# Fitting a nanobody to a GNAT family acetyltransferase

The binder covers a patch of helices and loops near the N terminus of its target, a GNAT family acetyltransferase from the Bacteroidota/Chlorobiota group. This surface mixes polar and charged side chains with exposed hydrophobic ones.

Target sequence: MFEISTDKNKLDVSVIHQFLSQTYWAKGRTVAQVQTTINSCLCFGVYLNNEQIGFARVATDYAVFAYIMDVFILPEYRGKGYSKKLMEAVTTHKTLQECKVWMLKTKDAHGLYKQFGFTDLSHPEKLMEKLL

Starting nanobody, 126 residues: EVQLVESGGGLVQPGGSLRLSCAASGRKLSAGSSAWYRQAPGKGRELVAGINRYGNPVYADSVKGRFTISRDNAKNTLYLQMNSLRPEDTAVYYCVAFGFRSGSSGGGPGSFYIYWGQGTLVTVSS

Here is the predicted structure of the unmutated complex.
Amino acid sequence: MFEISTDKNKLDVSVIHQFLSQTYWAKGRTVAQVQTTINSCLCFGVYLNNEQIGFARVATDYAVFAYIMDVFILPEYRGKGYSKKLMEAVTTHKTLQECKVWMLKTKDAHGLYKQFGFTDLSHPEKLMEKLL
Amino acid sequence: EVQLVESGGGLVQPGGSLRLSCAASGRKLSAGSSAWYRQAPGKGRELVAGINRYGNPVYADSVKGRFTISRDNAKNTLYLQMNSLRPEDTAVYYCVAFGFRSGSSGGGPGSFYIYWGQGTLVTVSS
């Protein structure tokens, strides 16, 4: 049984923490940091037979801005269209339909995100970052 | 108030076994996921084993095949069976429960909580 849910009580935080702490973008992330990000975001769990196999979180004000982060499907479940189903659930979620600006960062999944209308920045000169 | 009380820690010889227990009150463990974390001297807290609300487990690679997590919903108790113990398993072991606090409005920052027990010391030494 395949399911995508925003019910945070369904989240398997140990799976999320174990996976994210070893990714290139979240290496070394602590369980306390995972707690903070879950509390601050709309979170999507991906489930197959009641096992959590994927995750995404959206930093959002529900009115203007949505920033998609920490998207994953566990390696053994990739290549089965689950990332696409996850992106469908995120981008069509009722609570996010007022948001006009959607952003994300990706190293190597541009093809997936382009299917959902994401493009290179139209005005990169208007964006600044502070990396610590 | 959610309380998690660990027991079963102690001194054990390499190759030995221990069973940790965590009695929970103020929240049903089956309402969310729960886990055992450990902290060795001078190190951060690391996952040992987790179990989701449906009873599906996850294990750190370092303990796979030696440790078994389980949950007794009727007793509201989380267990960790530790076999073939090694000196590097020496740590304080923490029971952890995840989820929303009962009676929370939800939806806002700070609504999701991690509840920690006090820890129980496991020492594996000859």

All structures and binding outcomes here come from computation, and none is measured. Numbering runs sequentially along each chain, not by an antibody scheme. Each round alters the current lead, the best binder so far; the contact partners named are target residues.

## Round 1: N to R at position 56

In CDR2, N56 hydrogen-bonds to the target's N50 backbone and rests against E51. True or false: the variant and the current lead should bind about equally?

Result: True, as predicted, so the lead stays. R56 forms a salt bridge with E51 and lies against N50, perhaps just offsetting the lost hydrogen bond.

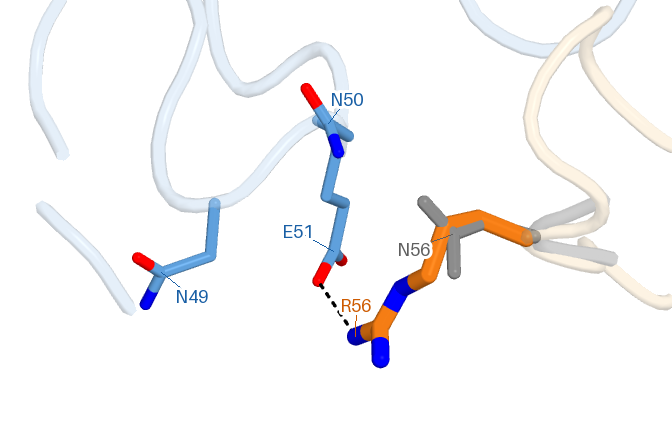
N to R at position 56, with the old side chain gray, the new one orange and target N49, N50 and E51 blue. These views use one predicted model apiece and draw its polar contacts as dashes; the text follows the consensus of the predictions, so the two can differ.

## Round 2: F to K at position 100, S to R at position 111

In CDR3, F100 lies against target K8 and N9, its backbone bonding to N9, while S111 grazes N39. Does the variant hold on more tightly?

Result: Seemingly not; its predicted grip loosens greatly. No reliable pose emerges, and neither substitution can be singled out.

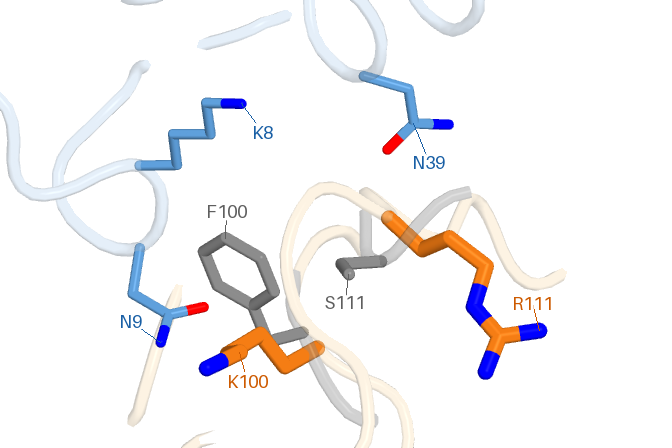
F to K at position 100 and S to R at 111, overlaid on the earlier pose beside target K8, N9 and N39.

## Round 3: V to N at position 58, I to A at position 114

V58 in CDR2 touches target V15, and I114 in CDR3 touches V31 and Q35. Should the variant bind worse than the current lead?

Result: No, it should bind better, and it becomes the lead. N58 keeps V15 and adds a hydrogen bond to S14, while A114 keeps only Q35. The new bond may help, but the substitutions are not separated.

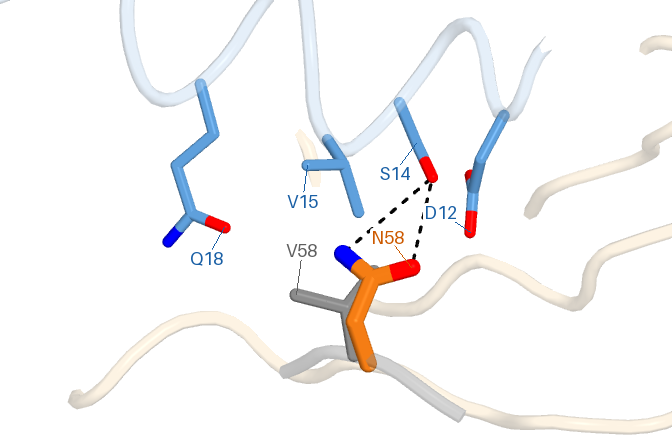
V to N at position 58, near target S14 and V15.

## Round 4: A to S at position 31, F to I at position 98

The binder's A31, in CDR1, brushes target N9. F98 in CDR3 covers target V13, V31 and Q35. True or false: binding should stay about equal?

Result: False; predicted binding is far worse, with no dependable pose. Isoleucine may cover the two valines less well than a broad ring, though S31 could also contribute.

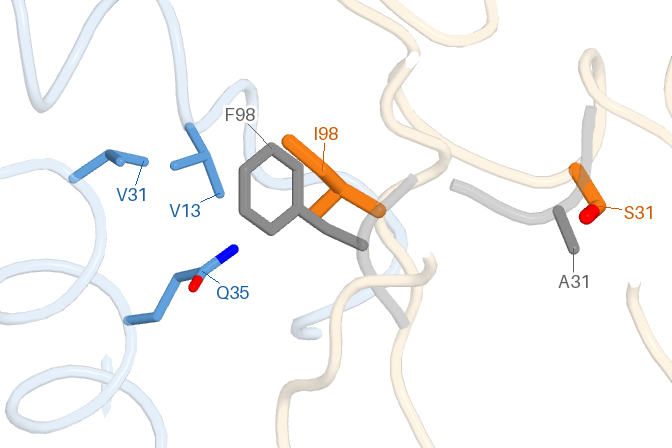
F to I at position 98 and A to S at 31, with target V13, V31 and Q35.

## Round 5: S to Y at position 33

S33 in CDR1 hydrogen-bonds to the target backbone at L11 and V13. Does tyrosine tighten the hold?

Result: Seemingly not; the modelled hold is far weaker and the pose uncertain. A large ring probably cannot fit so close to the target's main chain.

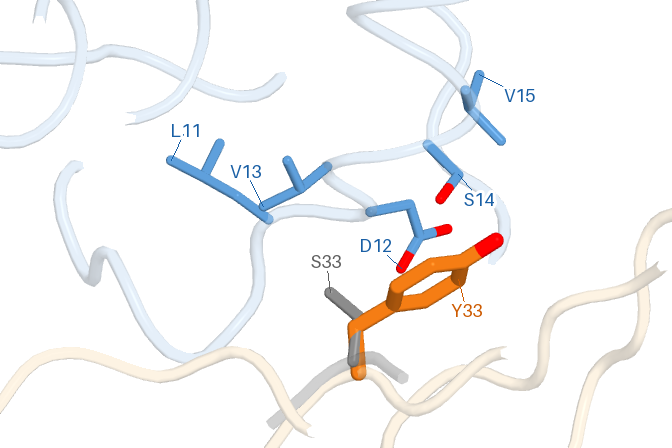
S to Y at position 33, beside target L11 through V15.

## Round 6: G to L at position 32, G to N at position 50

The binder's G32 (CDR1) and G50 (CDR2) lightly touch target N9 and S14, respectively. Should this variant bind worse?

Result: Yes, it is predicted to bind far worse and cannot be placed reliably. Either added side chain might crowd the interface or strain a backbone shape that glycine permits.

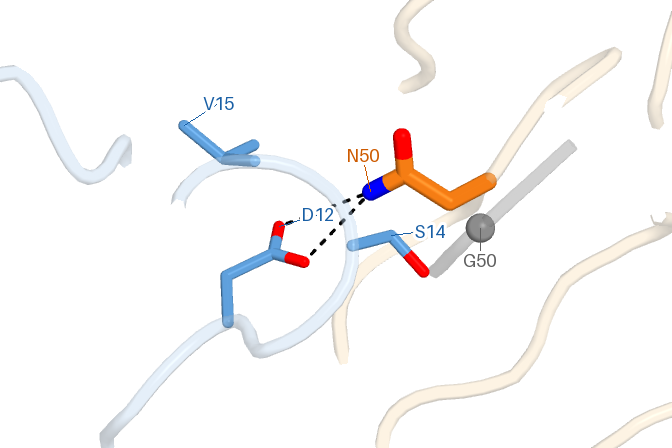
G to N at position 50, near target D12, S14 and V15.

## Round 7: G to L at position 99, G to W at position 107, S to K at position 111

Within CDR3, G99 grazes target N9, G107 has no lasting contact, and the S111 backbone hydrogen-bonds to N39. True or false: the variant should match the current lead?

Result: False; computed binding is worse. Neither L99 nor W107 settles on the target, and K111 loses the N39 bond. Binder R53 also loses a salt bridge to D7, and F112 and A114 lose some packing, suggesting a wider disturbance.

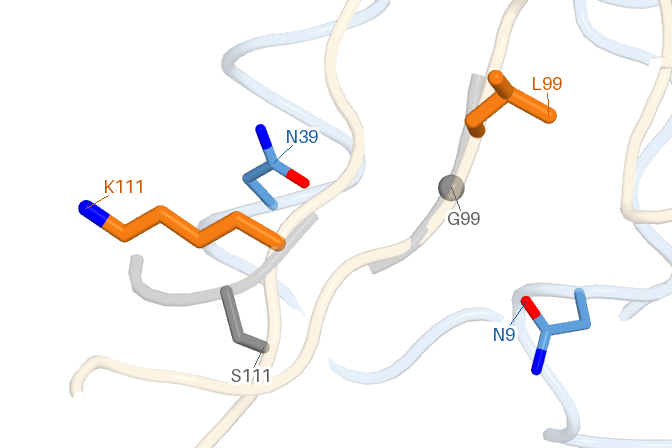
S to K at position 111 and G to L at 99, with target N9 and N39.

## Round 8: A to T at position 31, S to P at position 111

Binder A31 skims target N9, and S111 makes its backbone bond to N39. Does the variant grip more firmly?

Result: Seemingly not; its predicted grip is far looser, with no trustworthy pose. Proline restricts the backbone and lacks an amide hydrogen, which could disrupt bonding here, but T31 may share responsibility.

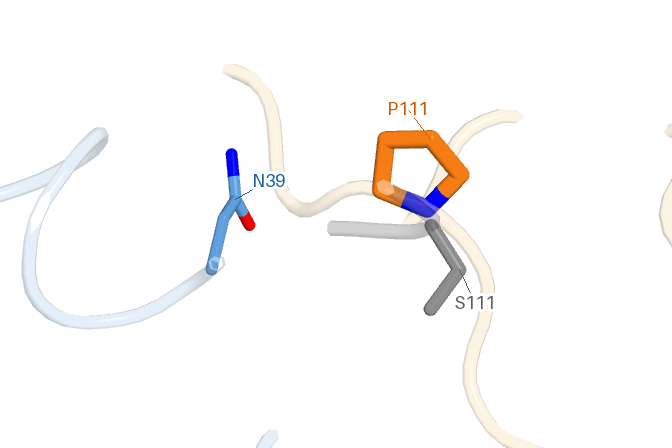
S to P at position 111, beside target N39.

## Round 9: N to S at position 58

N58 hydrogen-bonds to target S14 and rests on V15. Should serine bind worse?

Result: Yes, far worse in the prediction. S58 scarcely reaches either residue, and binder F112 loses its backbone bond to Q35. Serine appears too small, so polarity alone seems insufficient.

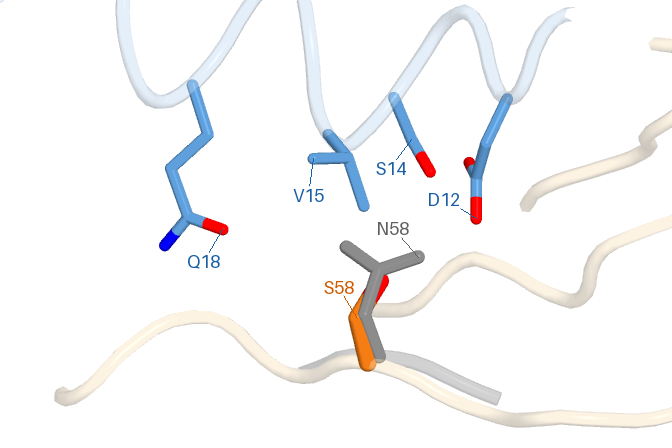
N to S at position 58, near target S14 and V15.

## Round 10: F to K at position 100, R to L at position 101, F to Y at position 112

In CDR3, F100 touches target K8 and N9, while R101 has no stable partner. F112 nestles among K8, V13, I38 and N39, its backbone bonding to Q35 and N39. True or false: binding should be roughly unchanged?

Result: False; modelled binding is worse. K100 only brushes N9, L101 finds no partner, and Y112 retains the old contacts. Burying tyrosine's hydroxyl may be costly, but the contacts do not settle the cause.

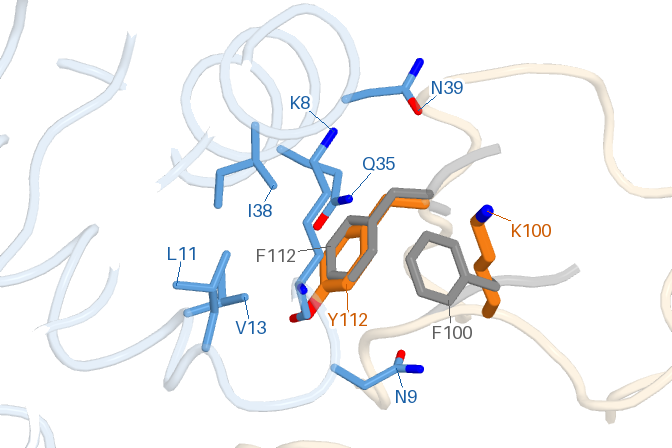
F to Y at position 112 and F to K at 100, with target K8, N9, V13 and I38.

## Round 11: F to K at position 100

The F100 ring lies against target K8 and N9. Does lysine alone strengthen the hold?

Result: Seemingly yes; predicted binding improves, making this the current lead. K100 touches N9 and bonds to it through its backbone. A flexible chain may suit this polar spot better than a ring. The losses in rounds 2 and 10 therefore probably involve the accompanying substitutions.

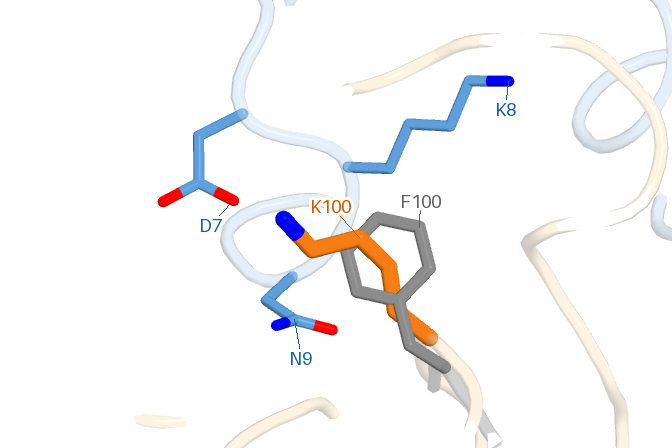
F to K at position 100, beside target D7, K8 and N9.

## Round 12: G to S at position 32, N to T at position 58, Y to R at position 113

G32 grazes target N9, N58 engages S14 and V15, and Y113 in CDR3 skims Q35. Should this combination bind worse?

Result: No, it should bind better, and all three substitutions carry forward. S32 rests against N9, T58 lightly touches D12, S14, V15 and Q18, and R113 still skims Q35. The closer N9 contact may help, though no substitution is isolated.

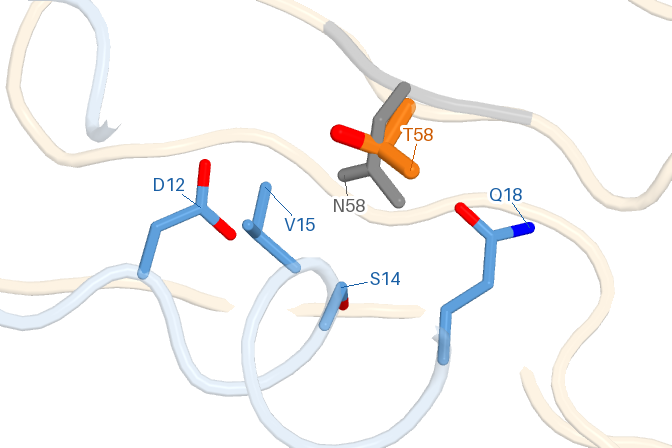
N to T at position 58, near target D12, S14, V15 and Q18.

## Round 13: T to V at position 58

T58 sits lightly against target D12, S14, V15 and Q18. True or false: similarly shaped valine should bind about equally?

Result: False; predicted binding is worse, although V58 packs more closely against S14 and V15. Threonine's hydroxyl probably suits these mostly polar surroundings better than a methyl group.

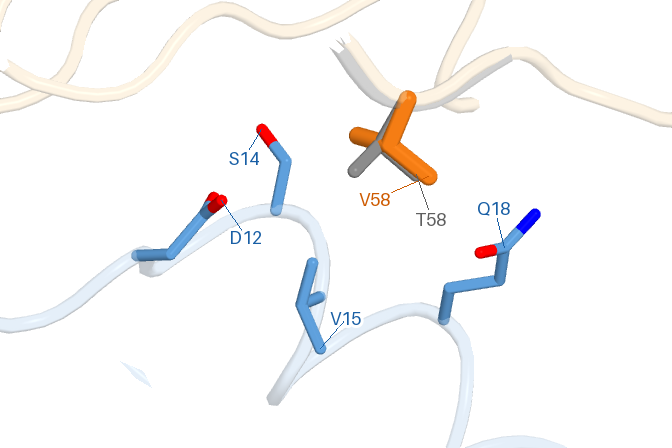
T to V at position 58, near target S14 and V15.

## Round 14: K to L at position 100

The K100 backbone hydrogen-bonds to target N9. Does leucine hold on more tightly?

Result: Seemingly not; the computed grip stays similar, and the lead keeps K100. L100 preserves the bond and touches K8 and N9. The gain in round 11 thus seems to reflect removing the ring more than adding charge.

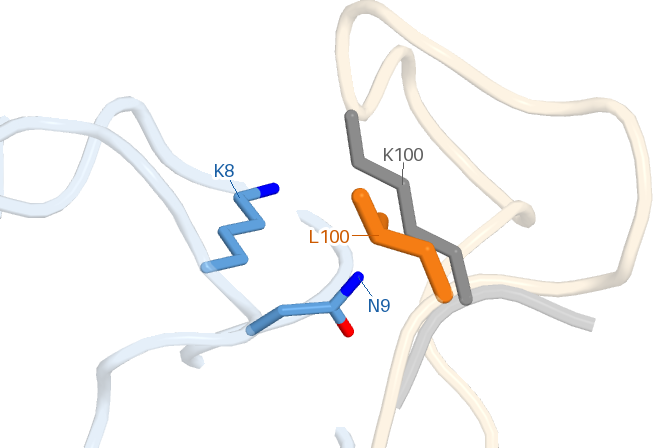
K to L at position 100, beside target K8 and N9.

## Round 15: S to I at position 33

S33 bonds to the backbone of target L11 and V13. Should isoleucine bind worse than the current lead?

Result: Yes, it is expected to. I33 presses against D12 and V13 without those bonds, and binder N52 loses its D12 contact. Hydrophobic packing apparently cannot replace the small hydroxyl.

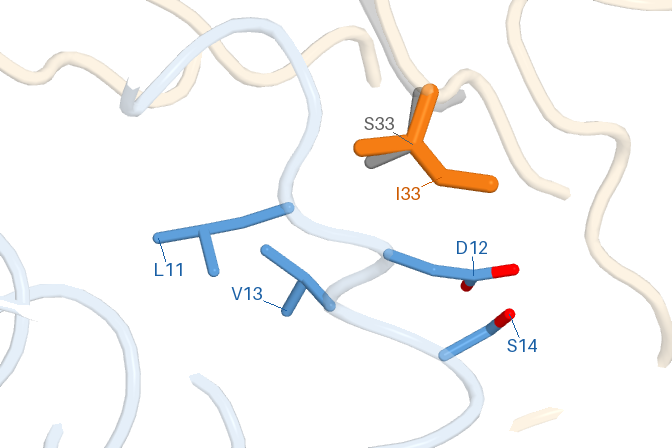
S to I at position 33, beside target L11 through S14.

## Round 16: N to T at position 52, R to W at position 53, F to Q at position 98

In CDR2, N52 touches target D12 and bonds to the N50 backbone, while R53 pairs with D7 and lies along K10. F98 covers V13 and V31. True or false: binding should stay comparable?

Result: False; predicted binding is far worse, and the pose is unresolved. A hydrogen bond, a salt bridge and hydrophobic cover are all at risk, so the cause remains open.

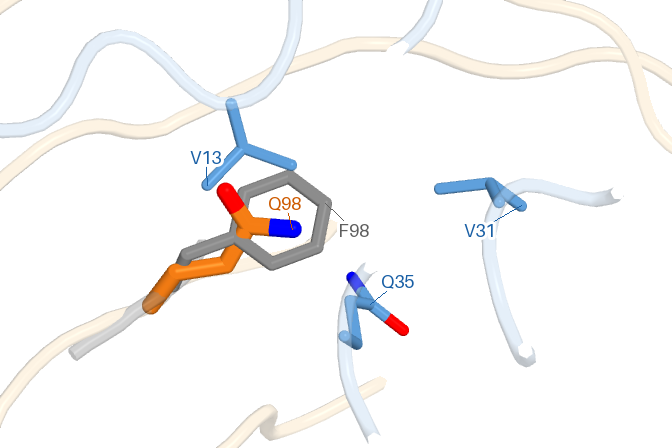
F to Q at position 98, with target V13, V31 and Q35.

## Round 17: A to T at position 31, P to S at position 109, F to L at position 112

Binder A31 grazes target N9, and P109 in CDR3 grazes N39. F112 contacts K8, V13, Q35, I38 and N39. Does the grip tighten?

Result: Seemingly not; the modelled grip weakens greatly. T31 still grazes N9, S109 has no lasting contact, and L112 packs only against K8 and N9. Binder G110 and S111 lose their backbone bonds to N39, and new contacts elsewhere apparently cannot compensate.

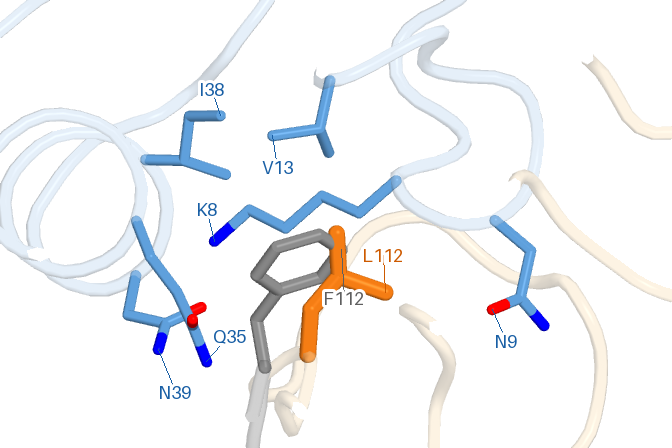
F to L at position 112, with target K8, N9, V13 and I38.

## Round 18: F to L at position 112

F112 reaches target V13 and I38, alongside K8, Q35 and N39. Should leucine alone bind worse?

Result: Yes, predicted binding is far worse. L112 keeps its backbone bonds but packs only against K8, and binder G110 and S111 again lose their N39 bonds. The ring probably both fills the hydrophobic patch and positions the loop.

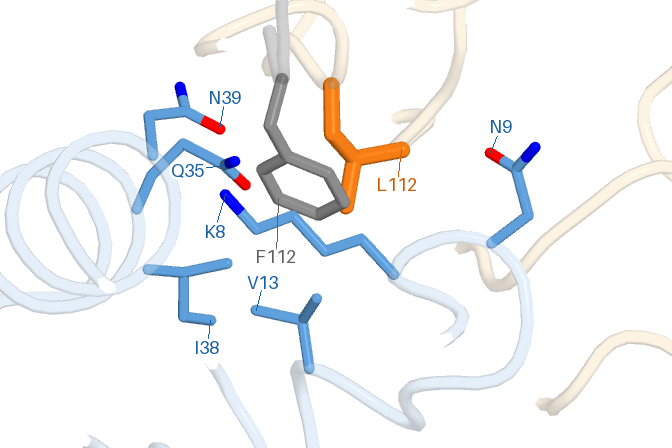
F to L at position 112, with target V13, Q35, I38 and N39.

## The overall best design

The lead from round 12 is predicted to bind far better than the start, with a confidently modelled interface. It carries S32, T58, K100, R113 and A114.

Final sequence: EVQLVESGGGLVQPGGSLRLSCAASGRKLSASSSAWYRQAPGKGRELVAGINRYGNPTYADSVKGRFTISRDNAKNTLYLQMNSLRPEDTAVYYCVAFGKRSGSSGGGPGSFRAYWGQGTLVTVSS

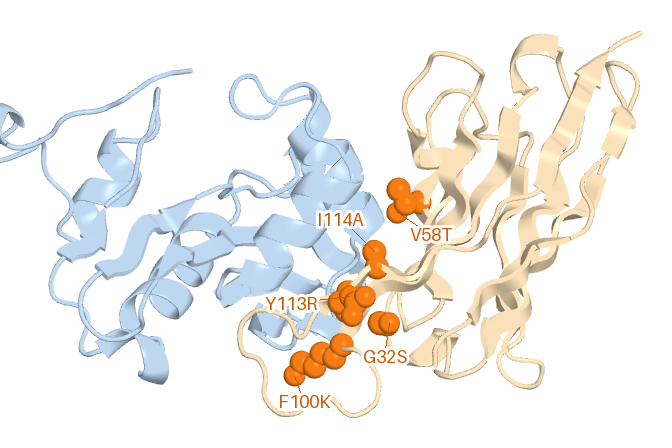
The final complex, with the target pale blue, the binder pale orange and side chains that differ from the start as orange spheres.

## What this target wants from a binder

The predictions favor phenylalanine at binder position 112, over target V13 and I38, and a small hydrogen-bonding serine at 33. Position 58 does best with a mid-sized polar residue such as threonine or asparagine, and position 100 prefers lysine or leucine to phenylalanine.

Less directly, they support keeping F98 over the target's valines, N52 near D12, R53 paired with D7, and the CDR3 backbone bonded to Q35 and N39. The binder's framework residues Y37, L47 and W116 also make contact but remain untested.

The predictions argue against bulk at 33, serine or valine at 58, and leucine at 112. Replacing S111 also looks risky, although that evidence comes only from combined substitutions.